Student: The target is an acetyltransferase (GNAT) family protein from Nocardioides exalbidus.

Target sequence: MLAAAEHEPAVPDPDTTVDEGPVFTTSETAVTATVAGRTIGAATWTPDEEGAWLLELEVDPAWRRRSIGSKLLLEATRAARTSNVSEVVVRTAADNSAVLPLVLGSGLRGRIRMGTDDLTVRIPITPLVRSAY

Starting minibinder: HNKLSKKEKKERRIRGHAKIVAYILKRYSGLTPEEVFEEYPDLLQFEAEVIKRVIKELKKKPQKDESIRRQLKAAKELLKERKERDKKEKNQ

Folding the sequences together gives this model.
């Protein structure tokens, strides 16, 4: 019962396979997520005075709950590790309840520091280079 | 535009902090309260008013659920520790 249609039609696999999902682009100061040229989320960082990266994280409300924040956070921590940064710090509004679940749900450790008008989550980064000590 | 009052800002902070505490307690609900505090000692930074809100919300949930009972036990122990620390700070 092997018919001539045993083989499916040839499936072209062009090098132009279109990915409908967000595209993540990483620079020295940020990772951005875009869909059809529109930025829907970003993680941006600057060094603080102690050499940790202060991370700002935003995801377009229409795109939340689709793991965009988790992917941005993980790419930022990868960039920090490559840059030998030992800590990433996310500062949020004092009433923000989403950042710690995002951090812990991404498989990261996070330490909370509560300030007067903000809440920070400090994320230790495993060094890429073994300590010489 | 309308400014939030100091009372409204505080209530929003308490709600947000209560959601954070609830998340941690749920995430570690397989541990004893002592193990939870050892794993996440930052829980002790939350003020008693936040922890009371968490306890109130947990009491609304089905107590036949072992996870809920464990979270409630840890929340009550956290509140006890928070209150003991508040007393020591007052007496100094």

All structures and outcomes here are a model's predictions, plausible but not confirmed by measurement.

What happens with H17L+E39F+Q45H in the binder?

Tutor: H17 hydrogen-bonds to the backbone of target A94 and rests against M114. E39 forms a salt bridge with target R109, and Q45 bonds to the backbone of target I112. The variant is a large predicted loss, with no reliable placement on the target. Losing polar contacts may explain it, but no single change can be blamed.

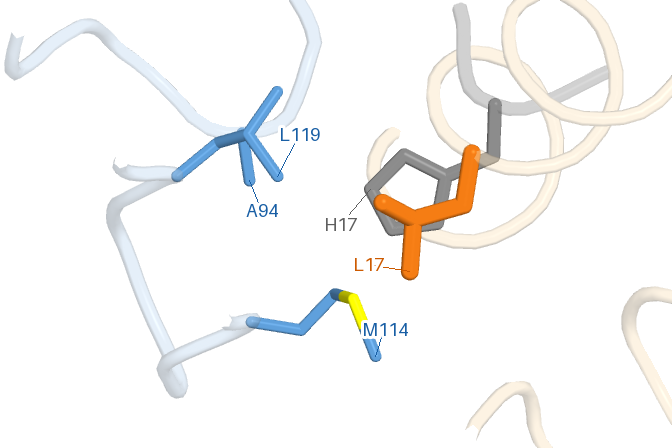
H17L is shown near target A94, M114 and L119, with the old side chain gray, the new one orange and target residues blue. Throughout, dashed lines are the polar contacts of just the one model drawn; the description keeps to bonds found in a majority of the models.

Student: What about H17Q, at that same histidine beside target A94 and M114?

Tutor: It is predicted to stabilize the complex and becomes the incumbent. Q17 keeps both the A94 backbone bond and the M114 packing. The contacts alone don't explain the gain, though a flexible amide may make the bond more comfortably than a ring.

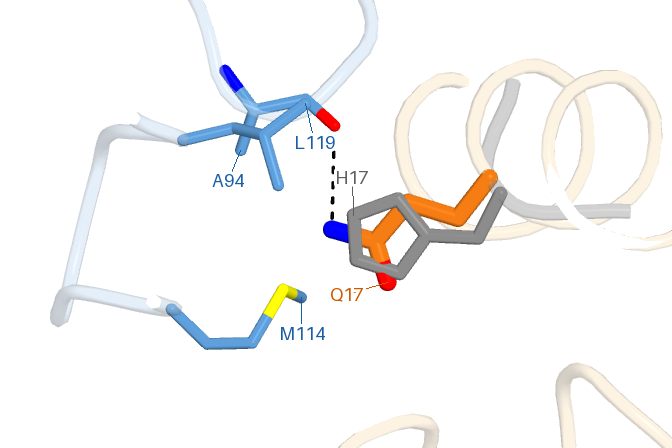
H17Q is shown with target A94, M114 and L119.

Student: And K73A+E81R+R85Q?

Tutor: These residues sit in the binder's fifth helix, without lasting target contact. Predicted stability is about unchanged, so the incumbent stays. The replacements don't engage the target either.

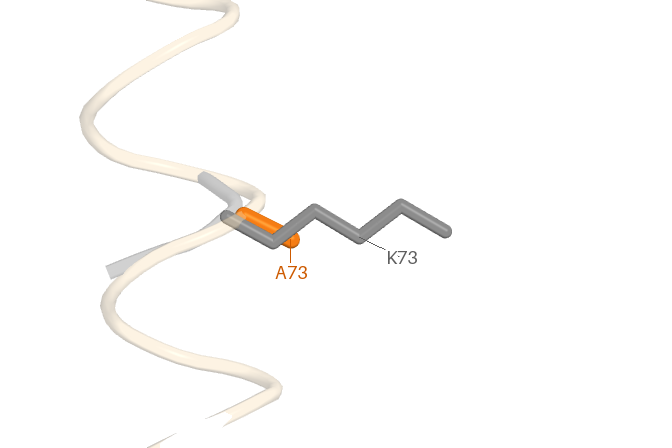
K73A is shown, with no target residue near enough to draw.

Student: What does Q45M do?

Tutor: In the incumbent, Q45 in the third helix bonds to the backbones of target I112 and M114 and lies against M114. The change is predicted to destabilize the complex greatly. Methionine only grazes target I112, R113 and M114, probably because it cannot replace the amide's hydrogen bonds to that strand.

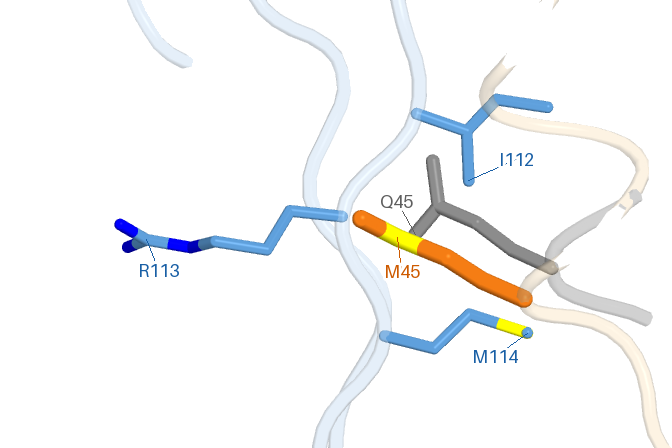
Q45M is shown beside target I112, R113 and M114.

Student: How does R12Y+Y23L+R27M fare?

Tutor: All lie in the first helix. R12 pairs with target D95, Y23 covers target P101 and L104, and R27 lies against L104 and bonds to its backbone. The predicted loss is large, and no dependable bound arrangement emerges. Giving up the arginines' polar contacts and the ring at 23 may together be too costly.

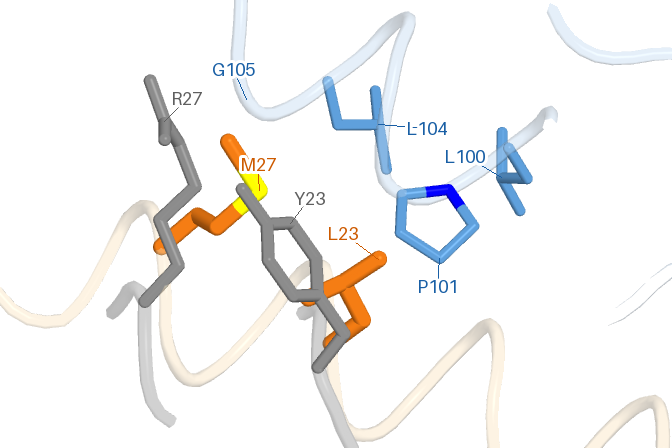
Y23L and R27M are shown with target L100, P101, L104 and G105.

Student: What about R13Q+D42N+F46W?

Tutor: R13 touches target A94. D42 sits against target R111 and I112, bonding to the I112 backbone, while F46 contacts target I112 and M114. This variant is predicted to destabilize the complex severely, and its position on the target is uncertain. Tryptophan might crowd the strand, or the lost charges might matter.

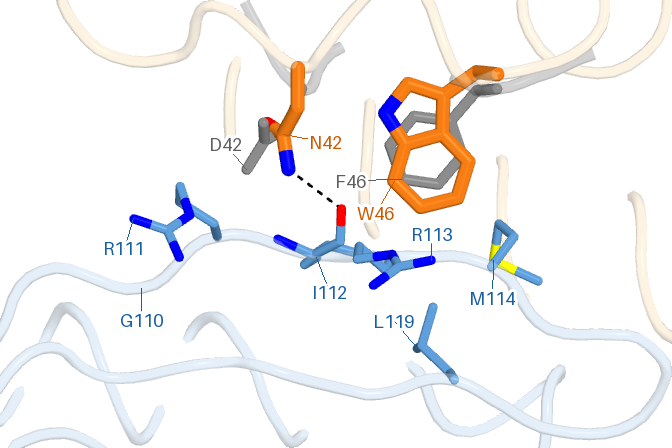
D42N and F46W are shown with target R111, I112, R113 and M114.

Student: And R27A+Q45M?

Tutor: R27 bonds to the target backbone at L104, and Q45 does so at I112 and M114. The result is a large predicted loss, with no convincing docking. Q45M is very costly by itself, so this says little about alanine at 27.

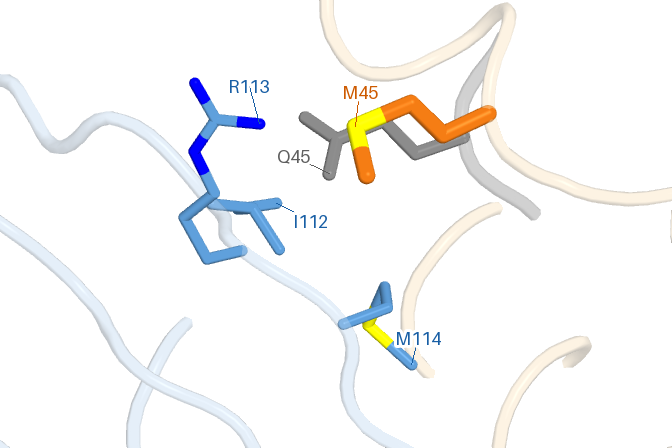
Q45M is shown near target I112, R113 and M114.

Student: What comes of R12N+I24S+D42T?

Tutor: R12 makes the salt bridge to target D95, I24 meets target L100, and D42 contacts target R111 and I112. A heavy predicted loss follows, leaving the new contacts unresolved. Small, polar serine is plausibly a poor partner for leucine, though either other change could contribute.

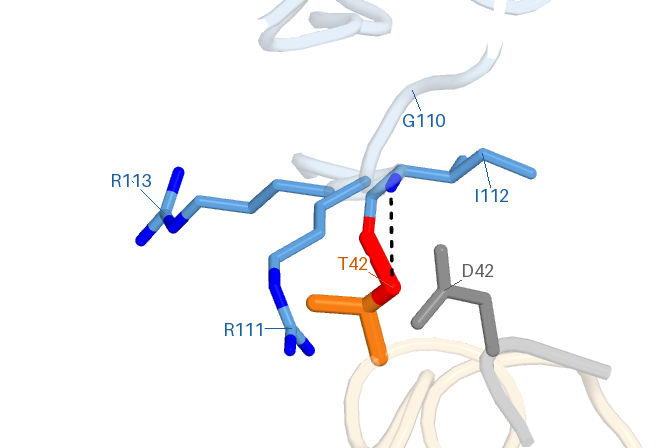
D42T is shown with target G110, R111, I112 and R113.

Student: How about R12L+Y23F+D42N?

Tutor: On the target, R12 reaches D95, Y23 meets P101 and L104, and D42 bonds to I112. The variant is predicted to destabilize the complex sharply and has no trustworthy bound position. Y23F and D42N roughly preserve shape, so altered charge or hydrogen bonding may matter, as may the missing arginine.

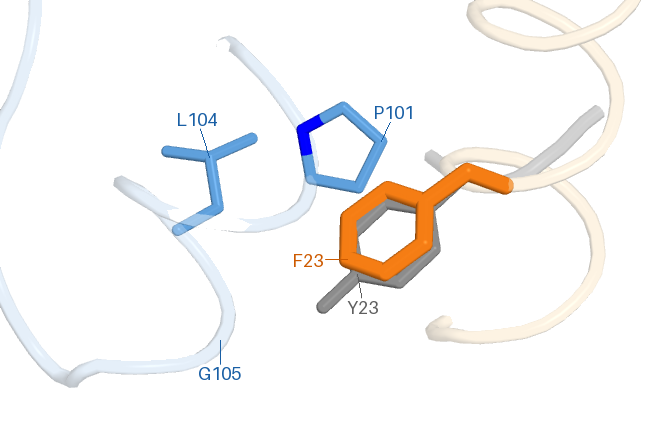
Y23F is shown with target P101, L104 and G105.

Student: What does R27F+Y40S do?

Tutor: R27 holds target L104. Y40, in a binder loop, nestles against target L100, L104 and I112 and bonds to the G110 backbone. The predicted loss is large. F27 touches target L104 and R109 but lacks the backbone bond, S40 makes no lasting contact, and binder Q17 loses its bond to target A94. Serine is probably too small to cover that hydrophobic patch, although its effect isn't isolated.

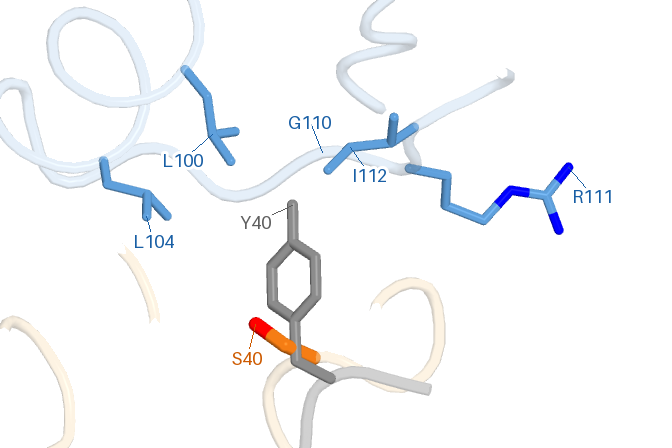
Y40S is shown with target L100, L104, G110 and I112.

Student: And K19E+V36T+F46L?

Tutor: K19 in the first helix leans on target S97, V36 in the second has no lasting target contact, and loop residue F46 meets target I112 and M114. This is a predicted gain, and all three changes join H17Q in the incumbent.

E19 adds a hydrogen bond to target S97, whose hydroxyl suits a carboxylate, and L46 keeps the M114 contact. Elsewhere, R12 now lies against target D95, R13 reaches target T116, and Q17 bonds to the target's G115 backbone. Q45 loses its backbone bonds, so they appear dispensable in this arrangement. The interface seems to resettle, and no change earns the credit alone.

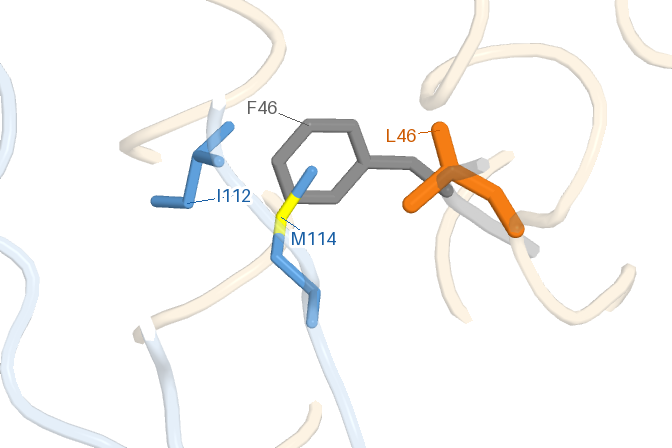
F46L is shown with target I112 and M114.

Student: What about K64D?

Tutor: K64 is in a binder loop that doesn't steadily touch the target. The prediction is essentially neutral, and the change isn't kept. Aspartate makes no lasting contact either, which probably explains why reversing the charge matters so little.

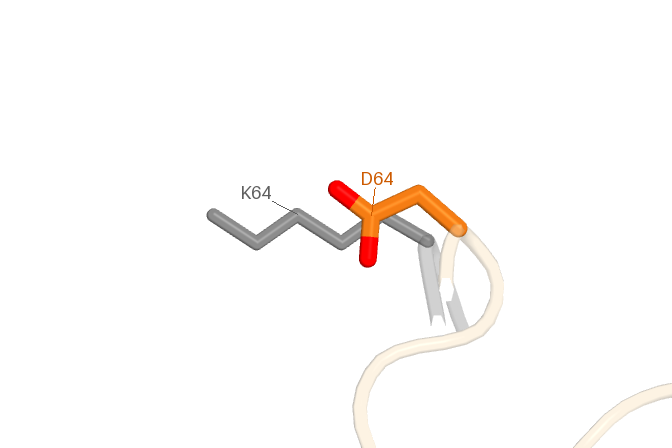
K64D is shown, with no target residue within drawing range.

Student: How does K52E+R85Q fare?

Tutor: K52 in the fourth helix and R85 in the fifth have no persistent target partners. The pair is predicted to stabilize the complex and is carried into the incumbent. Neither new residue engages the target, yet the interface shifts. Binder Q17 and D42 gain bonds to the target's M114 backbone, and D42 settles against R113. Q17 gives up its bond to target A94 and its contact with L119, while I20 leaves target L100.

The contacts don't reveal how these changes act, although a more negative binder might suit the target's arginine-bearing strand. R85Q also appears in an earlier neutral variant, but in different company, so K52E cannot simply take the credit.

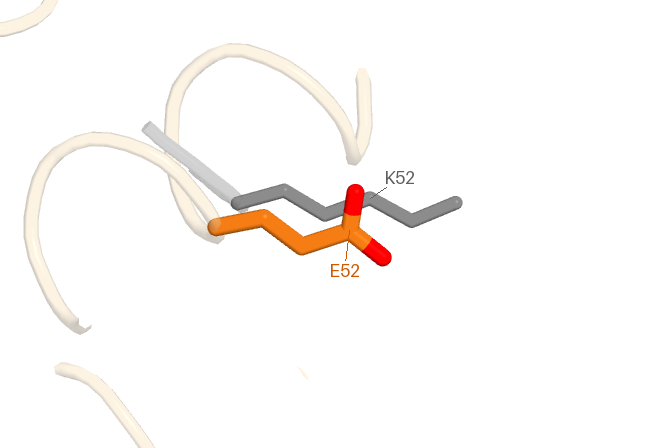
K52E is shown, with no target residue close enough to appear.

Student: What happens with Y23K+D42E+L43E?

Tutor: Y23 now rests on target P101. D42 lies along target I112 and R113 and bonds to the M114 backbone, while L43 only brushes M114. The variant brings a large predicted loss and cannot be placed reliably. A longer acid at 42 might misalign the backbone bond, and charges at 23 and 43 may suit their nonpolar neighbors poorly.

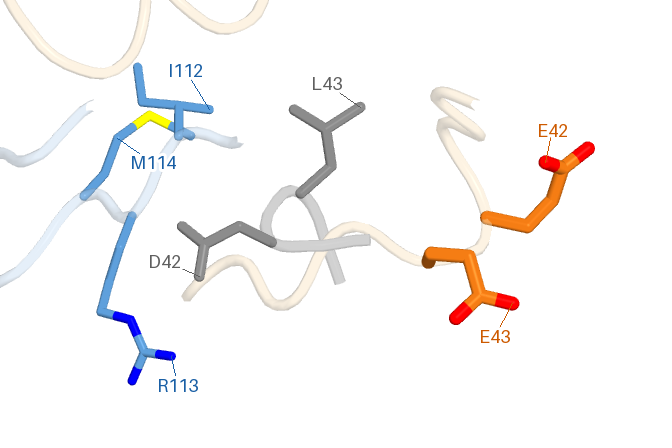
D42E and L43E are laid onto the earlier design's pose, beside target I112, R113 and M114.

Student: And I20V+R27L+Y28M?

Tutor: In the first helix, I20 fits among target S97, I112, M114 and L119. R27 contacts target L104, which Y28 just skims. The changes are predicted to destabilize the complex greatly. V20 touches target S97, L100 and M114 but no longer I112 or L119. L27 retains L104, M28 has no lasting partner, and binder D42 loses its R113 contact and M114 bond. Valine may underfill the space isoleucine occupies, but the other changes could share the blame.

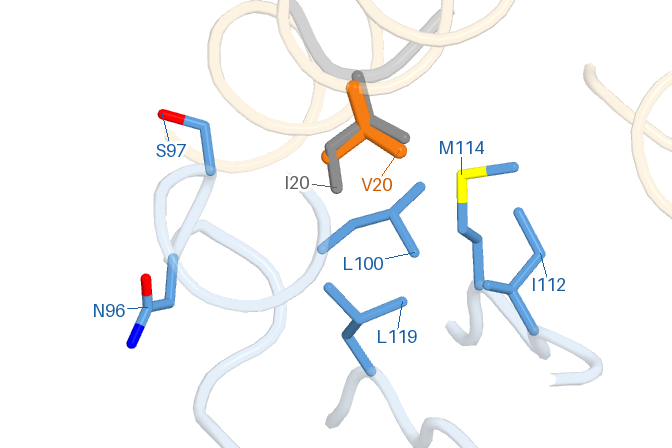
I20V is shown with target S97, L100, I112, M114 and L119.

Student: What about R13Q+Y40L?

Tutor: R13 lies against target A94 and T116, while Y40 now has only glancing contact with target L100, L104, G110 and I112. The predicted loss is large, with no credible bound geometry. Arginine's reach may matter, or tyrosine may contribute more than its light contacts suggest.

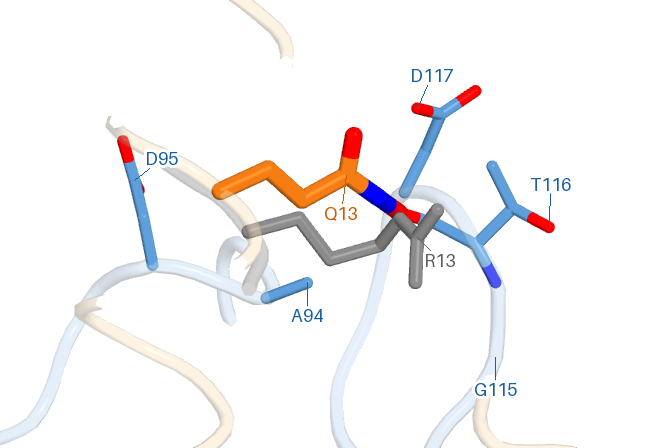
R13Q is shown with target A94, D95, G115 and T116.

Student: What does Q17K do?

Tutor: Q17 bonds to the backbones of target M114 and G115 and rests against M114. This change alone is predicted to destabilize the complex severely. K17 keeps the packing and the G115 bond but loses the M114 bond. Binder D42 shifts its bond from target M114 to I112 and leaves R113, I20 trades target I112 for L100, and R13 gains a bond to the target's T116 backbone. Glutamine's side chain can both donate and accept hydrogen bonds, whereas lysine's only donates and adds a charge, which probably fits this backbone less well.

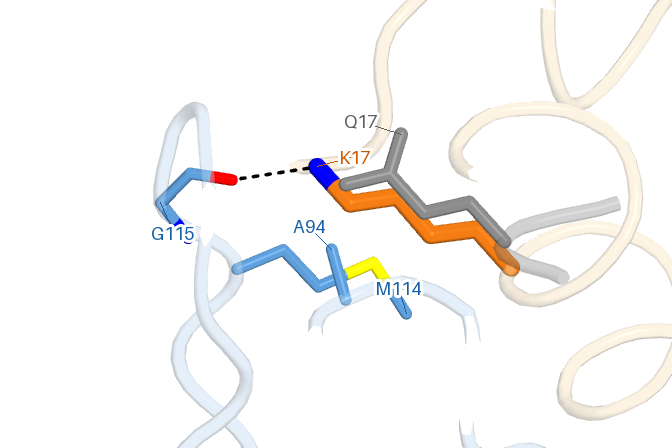
Q17K is shown with target A94, M114 and G115.

Student: Which design comes out best overall?

Tutor: The incumbent carrying H17Q+K19E+V36T+F46L+K52E+R85Q does. It is a large predicted gain over the start, with a confidently modelled interface.

Final sequence: HNKLSKKEKKERRIRGQAEIVAYILKRYSGLTPEETFEEYPDLLQLEAEVIERVIKELKKKPQKDESIRRQLKAAKELLKERKEQDKKEKNQ

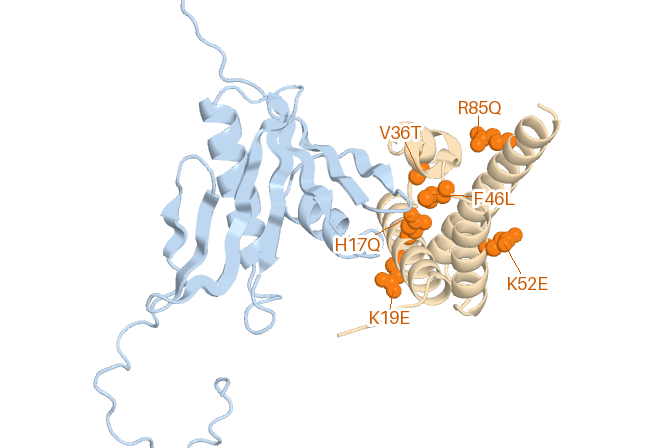
The whole final complex is shown with the target pale blue, the binder pale orange and side chains that differ from the start as orange spheres.

Student: What does this target want from a binder?

Tutor: The predictions favor hydrogen bonds to the target backbone at M114 and G115, surrounded by nonpolar packing. The clearest evidence is at binder position 17, where glutamine outperforms both histidine and lysine. D42 also bonds to that stretch, while I20 and L46 supply hydrophobic contact with target M114.

Along the binder's first helix, the favored design has long arginines at 12 and 13 against target D95, A94 and T116, and a hydrogen-bond acceptor at 19 for target S97. Y23, I24 and R27 cover target P101, L100 and L104, respectively. Outside position 17, these preferences rest on combined changes and are less certain.

The predictions argue directly against lysine at 17 and, in the arrangement where it is tried, methionine at 45. More tentatively, they discourage shrinking I20, I24 or Y40 and replacing R12, R13, Y23, R27 or D42. Changes away from the interface can be neutral or helpful, so they are best judged by how the whole predicted interface responds.